# Nanobody swaps against a putative DNA-binding protein from Streptomyces

Target, a putative DNA-binding protein from Streptomyces: MYVQIAEHIADQIRAGSLPVGARLASEPDLAAHYGVGINTLRRAIRELRERGVADTVPAKGTYVIAMPESSTGG

Starting nanobody, numbered sequentially along its chain: QVQLVESGGGLVQPGGSLRLSCAASRSLSDFVFLGWYRQAPGKERESVASHFLERRTNYADSVKGRFTISRDNAKNTVYLQMNSLKPEDTAVYYCTTTDEDTGEMSWGQGTQVTVSS

The two are predicted to dock like this:
């Protein structure tokens, strides 16, 4: 579940609908959007942080900081 | 709201260098993200270089080792030093910011960089 959510967000970044530099919706709003619990959503965000695609500023939110790697290897 | 004005573009030969500047109308400390994008004719806009706060710097793979983003907080100015320029670097370069409080992204009008022999 959380891997699929992380990849869906990464696909939006690749498509440009979520540009590098953008702030993501709040964790509660994203959890509601994907129909998952907050811990599952947080795991998805952590995956993006570990890839270097996103970073979180406490009390301010999570931001896209880099383009994710291609999902098709190329 | 912020106004961003890019400058420093121009025509340069392959292997040459340019330094782009982006003057912001507000303190750079207001922004969580400071970055450069570019758009070549017929291509999608792409992120080139960015600062996230004062703790992360990111570059597109195509420019790593050749481009350097920097800032001068006293002048409210972001720079892009571009070395070893290639024809593939030809594009309009845009400065962008993300407001820390509102999350609003702002964009300059762009400056043209042309790399041609």
């Amino acid at each position: 579940m959380y891997v699929q959510i992380a990849e869906h967000i990464a696909d939006q970044i690749r498509a440009g609908s979520l540009p590098v530099g953008a702030r993501l919706a709040s964790e509660p709003d994203l959890a509601a959007h994907y129909g998952v619990g907050i811990n599952t959503l947080r795991r998805a965000i952590r995956e993006l942080r570990e890839r270097g695609v996103a970073d979180t500023v406490p009390a301010k939110g999570t931001y896209v900081i880099a383009m994710p790697e291609s999902s098709t290897g190329g | 709201q912020v106004q961003l004005v890019e400058s420093g573009g121009g025509l340069v030969q392959p292997g040459g260098s340019l330094r782009l500047s982006c003057a912001a109308s507000r303190s750079l400390s207001d922004f969580v993200f400071l970055g450069w994008y570019r758009q070549a004719p017929g291509k999608e806009r792409e992120s080139v270089a960015s600062h996230f706060l004062e703790r992360r710097t990111n570059y597109a793979d195509s420019v790593k080792g050749r481009f350097t983003i920097s800032r001068d907080n006293a002048k409210n100015t972001v720079y892009l030093q571009m070395n070893s320029l290639k024809p593939e670097d030809t594009a309009v370069y845009y400065c962008t910011t993300t407001d820390e409080d509102t999350g609003e992204m702002s964009w300059g009008q762009g400056t043209q960089v042309t790399v041609s022999s």

Every structure and binding outcome here is computed, and none is measured.

## CDR2 and the neighboring loops

What happens when the starting nanobody takes F52V, R55E, T98P and D101L? F52 rests on target D55, V57, Y63 and I65, and T98 hydrogen-bonds to the backbone of target G21. R55 and D101 form salt bridges with target D55 and K60, respectively.

Result: Predicted affinity is far lower, and no reliable complex emerges. Charge repulsion at target D55 and lost aromatic packing may both contribute. The starting design remains the parent sequence, on which new variants are built.

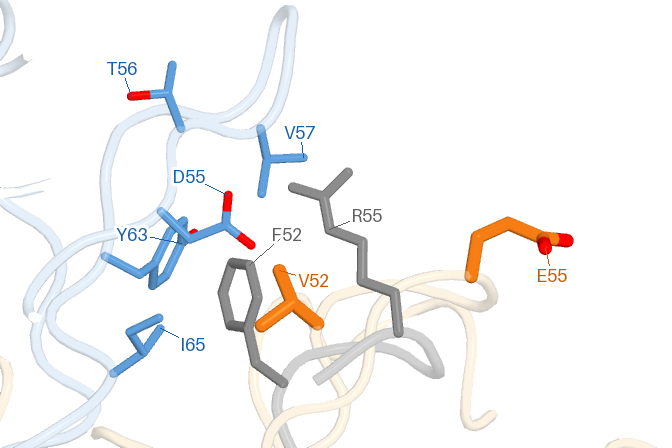
F52V and R55E beside target D55, V57, Y63 and I65, with old side chains gray, new ones orange and target residues blue. The close-ups each come from a single predicted structure, whose polar contacts are dashed; a bond that most other predictions lack is treated as absent in the text.

How do F33L, F52Y, R56K and D101R fare? Besides F52 and D101, these swaps replace F33, which touches target V20 and G21, and R56, which pairs with target D55 and touches I65.

Result: Predicted affinity is essentially unchanged, and the parent sequence stays. Y52 hydrogen-bonds to target D55, and L33 meets target G21, Y63 and I65. These contacts may offset the salt bridges lost at binder positions 56 and 101.

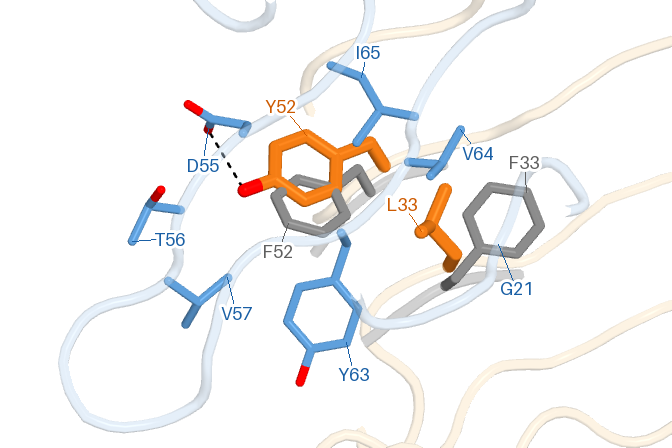
F52Y and F33L with target G21, D55, V57, Y63 and I65.

What about V32L, F33Y, R56S and M105F? V32 leans on target Y63, F33 on V20 and G21, and M105 on P19, G21 and A22, while R56 pairs with target D55.

Result: The variant underperforms in silico. Its placement on the target is uncertain, so contacts cannot explain the decline.

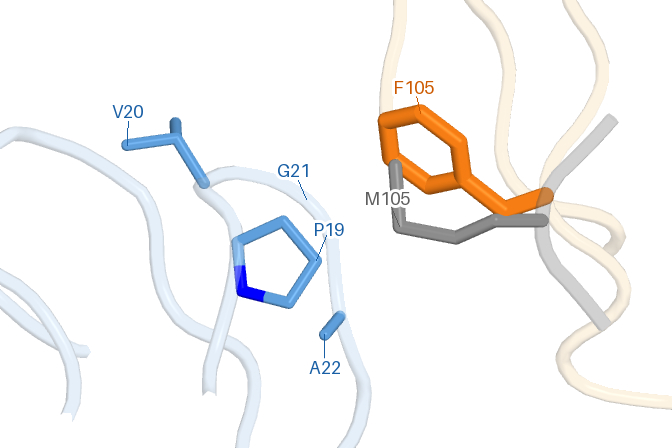
M105F beside target P19, V20, G21 and A22.

What follows from S50E, F52Y, T98V and G103Y? S50 and G103 only graze target I65 and R23, respectively. F52 covers the patch around target V57, and T98 bonds to target G21.

Result: It underperforms badly in silico, with no dependable binding geometry. Valine resembles threonine in shape but lacks its hydroxyl, and the larger residues at binder positions 50 and 103 may not fit.

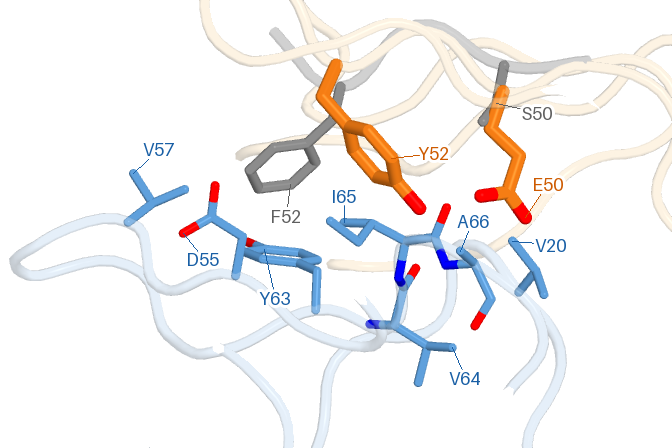
F52Y and S50E, laid onto the parent sequence's pose, near target V20, D55, Y63 and I65.

How does the nanobody respond to F52V, L53M, E100M and T102Q? Beside the well-packed F52, L53 brushes target V57. E100 touches target K60 and has a backbone hydrogen bond to Y63, and T102 has one to target R23.

Result: Predicted affinity is lower, and the bound arrangement is unresolved. Valine may be too small to replace the F52 ring, though that swap is not tested alone.

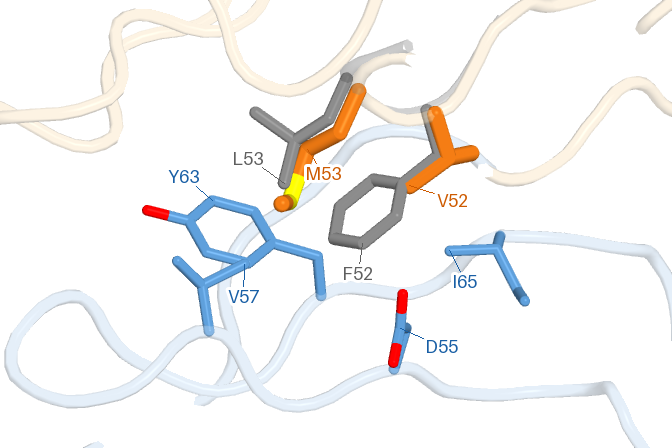
F52V and L53M with target D55, V57, Y63 and I65.

## CDR3 and the contacts around target G21 and I65

What do E100Y and M105F do together? E100 contacts target K60 and Y63, while M105 lies along target P19, G21 and A22.

Result: The pair underperforms in silico. Y100 still touches target K60 but lacks the backbone bond to Y63, F105 misses target A22, and binder D101 loses its backbone bond to target R23. A shift in CDR3 could account for these losses.

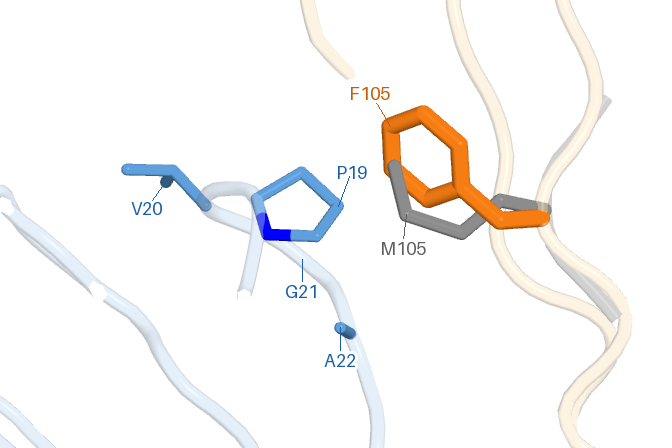
M105F against the target loop from P19 to A22.

And if E100Y comes with F33A, R56N and N58Y? E100 touches target K60, F33 covers target V20 and G21, R56 pairs with target D55, and N58 skims target I65 and A66.

Result: This variant outperforms in silico and becomes the parent sequence. Y58 settles on target A66 and M67, Y100 touches target V57 and K60, and binder Y37 and W107 reach target P19. The added nonpolar packing may outweigh the lost R56 salt bridge and the scant contact of A33, but no single swap can take the credit.

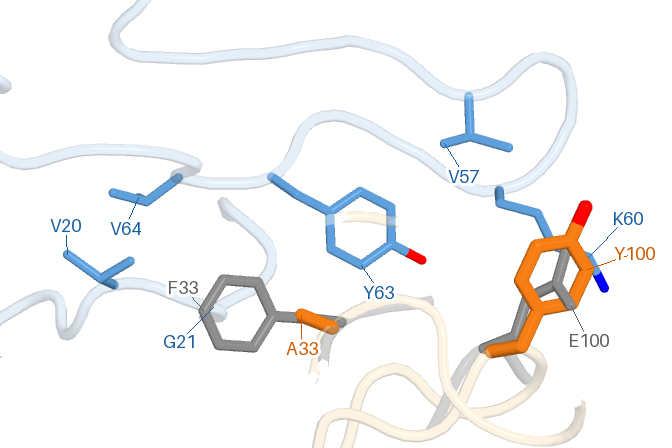
E100Y and F33A with target V20, G21, V57, K60 and Y63.

What is the effect of S50R and T102S? S50 sits at the edge of target V20 and I65, and T102 makes a backbone hydrogen bond to target R23.

Result: Predicted affinity is much lower, and the nanobody cannot be placed with confidence. A long, charged arginine probably suits these nonpolar neighbors poorly, although T102S may share the blame.

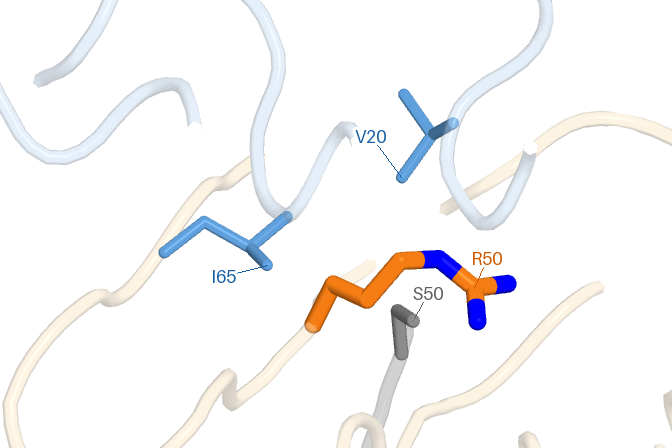
S50R near target V20 and I65.

How do S50G, R55K, Y58H and T98A compare? S50 lightly touches target V20 and I65, R55 pairs with target D55, Y58 rests on target A66 and M67, and T98 bonds to target G21.

Result: The variant underperforms by a wide margin in silico and yields no trustworthy pose. Removing the threonine hydroxyl and shrinking the ring at binder position 58 are both plausible costs.

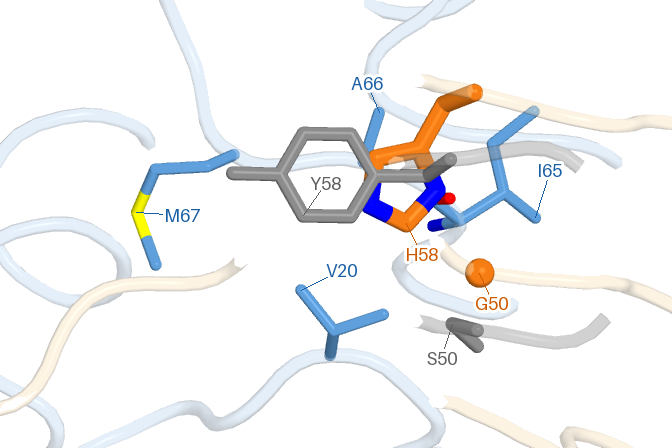
Y58H and S50G with target V20, I65, A66 and M67.

What comes of pairing V32I with M105F? V32 contacts target Y63, and M105 spans target P19, G21 and A22.

Result: Predicted affinity is higher, and both swaps enter the parent sequence. I32 and F105 keep the same partners, while binder A33 now sits against target G21. Larger nonpolar side chains may fill the space more snugly. Since M105F also appears in variants that underperform, any benefit from it may depend on the surrounding residues.

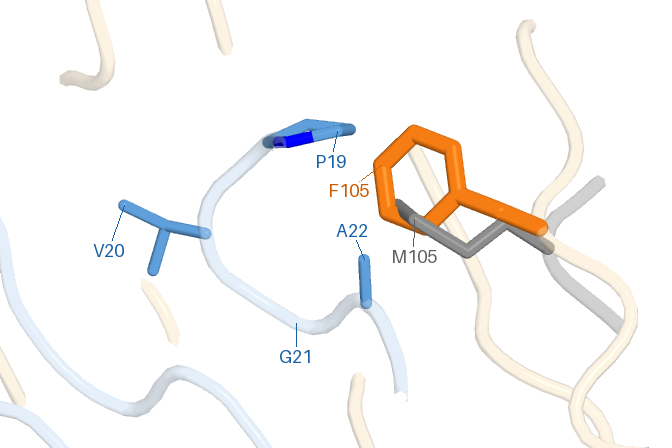
M105F alongside target P19, V20, G21 and A22.

Where do F52W and G103Q lead? F52 lies across target D55, V57, Y63 and I65, whereas G103 hardly reaches target R23.

Result: They lead to far lower predicted affinity. W52 leaves target D55 and V57 for G21 and V64, keeping Y63 and I65. Q103 hydrogen-bonds to target Y63, but binder T102 loses its bond to target R23, and binder A33 and N56 lose packing. The extra bulk seems to displace existing contacts.

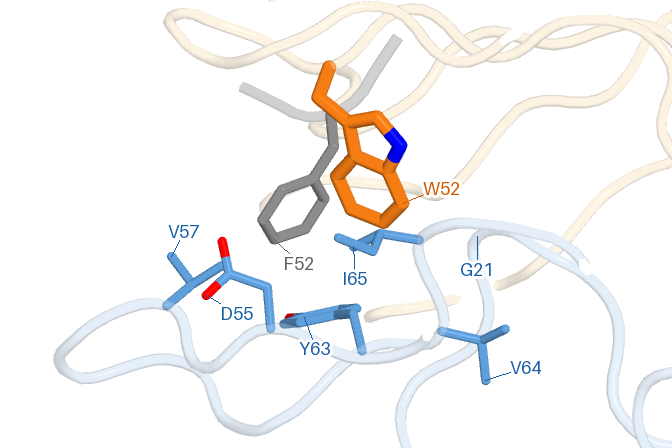
F52W among target G21, D55, V57, Y63, V64 and I65.

What happens with Y58E and T98R? Y58 covers target A66 and M67, and T98 nestles against target G21 and Y63, bonding to the G21 backbone.

Result: In silico the variant underperforms severely, and its contacts cannot be assigned reliably. Both swaps put charge where neutral residues pack closely, which probably makes burial costly.

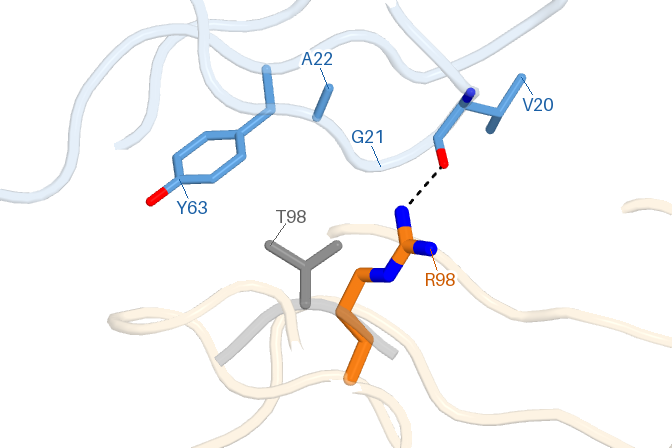
T98R beside target V20, G21, A22 and Y63.

## CDR2 along target D55 to M67

How do N56S, T57I and Y100Q affect things? N56 touches target I65 and hydrogen-bonds to its backbone, binder T57 has no steady partner, and Y100 leans on target K60.

Result: The variant outperforms the parent sequence in silico and replaces it. S56 only grazes target I65, Q100 only grazes target K60 and Y63, and I57 makes no lasting target contact. These sparser contacts do not explain the gain.

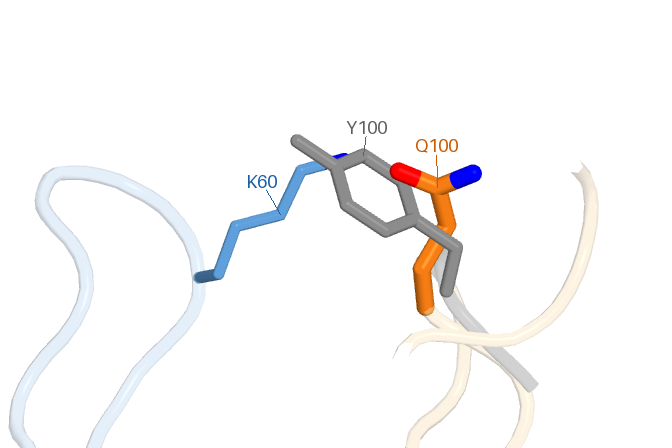
Y100Q next to target K60.

What do A33V, L53I, Y58H and G103A bring? A33 rests on target G21 and Y58 on target A66 and M67, while L53 and G103 brush target V57 and R23, respectively.

Result: Predicted affinity is lower. H58 contacts target I65 in place of A66 and M67, and binder F52 slips off target D55 and V57. A103 meets target R23, but binder T102 loses its bond there. The weakened aromatic packing may outweigh the new contacts.

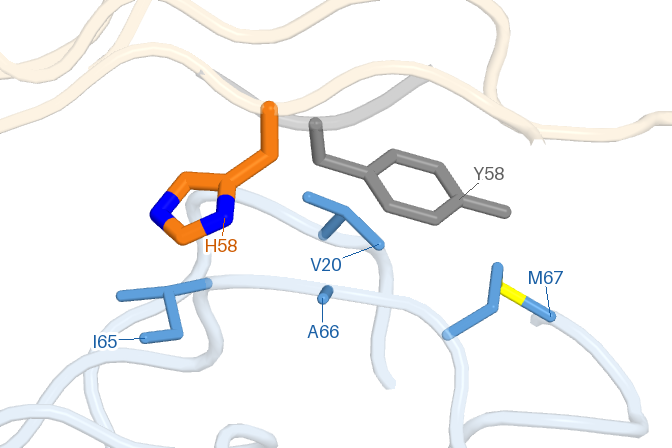
Y58H with target V20, I65, A66 and M67.

How does CDR2 take F52T, S56D and Y58F? F52 spans target D55, V57, Y63 and I65, S56 skims target I65, and Y58 covers target A66 and M67.

Result: This combination underperforms heavily in silico. F58 keeps the tyrosine's partners, but T52 retains only target I65, and binder D56 sits near the likewise negative target D55. Lost packing and repulsion are the likely costs, even though binder L53 now reaches target D55 and V57.

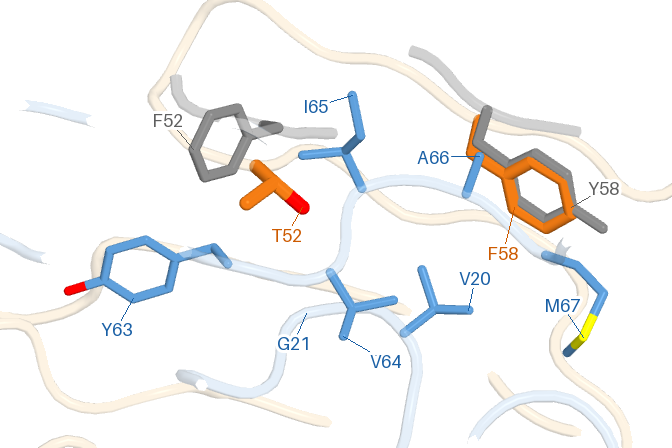
F52T and Y58F with target Y63, I65, A66 and M67.

What about F52N, R55N and Q100L? F52 covers the patch around target V57, R55 pairs with target D55, and Q100 lightly touches target K60 and Y63.

Result: Predicted affinity is far lower, with no convincing complex. Small, neutral asparagines probably replace neither the aromatic surface nor the salt bridge.

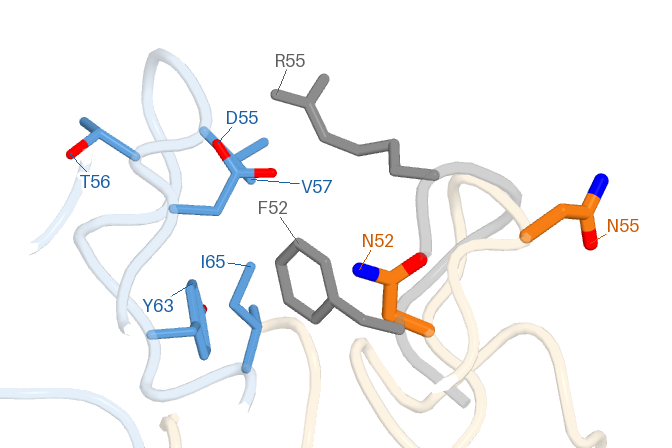
F52N and R55N, laid onto the parent sequence's pose, near target D55, V57, Y63 and I65.

## The whole interface

The best design carries V32I, F33A, R56S, T57I, N58Y, E100Q and M105F. It far outperforms the starting nanobody in silico, and its interface is modelled with confidence.

Final sequence: QVQLVESGGGLVQPGGSLRLSCAASRSLSDFIALGWYRQAPGKERESVASHFLERSIYYADSVKGRFTISRDNAKNTVYLQMNSLKPEDTAVYYCTTTDQDTGEFSWGQGTQVTVSS

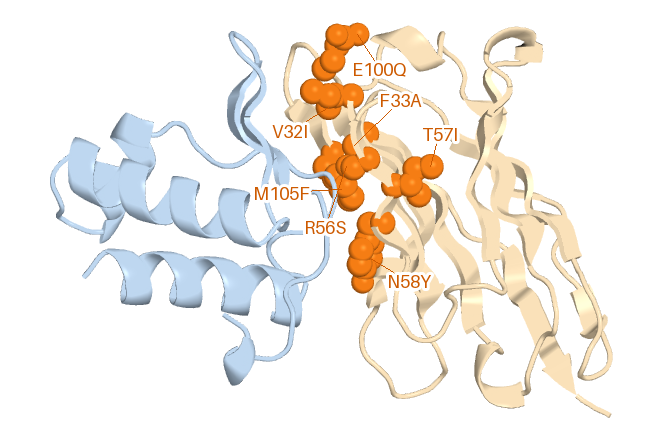
The final complex, with the target pale blue, the binder pale orange and side chains that differ from the start as orange spheres.

The predictions favor nonpolar packing supported by well-placed polar contacts. Binder position 52 suits phenylalanine against target D55, V57, Y63 and I65, with tyrosine tolerated in one combination. Position 58 suits tyrosine over target A66 and M67. Binder I32 meets target Y63, while a small A33, an aromatic F105 and framework Y37 and S47 line the target loop from P19 to A22.

The favored polar contacts are salt bridges from binder R55 to target D55 and from binder D101 to target K60, plus hydrogen bonds from binder Y37, T98 and T102 to target V20, G21 and R23, respectively. Binder positions 56 and 100 need little direct contact.

The predictions disfavor small residues or tryptophan at binder position 52, charge at 50, histidine or glutamate at 58, replacement of T98, and acidic side chains near target D55. Because every variant combines swaps, these preferences remain inferences.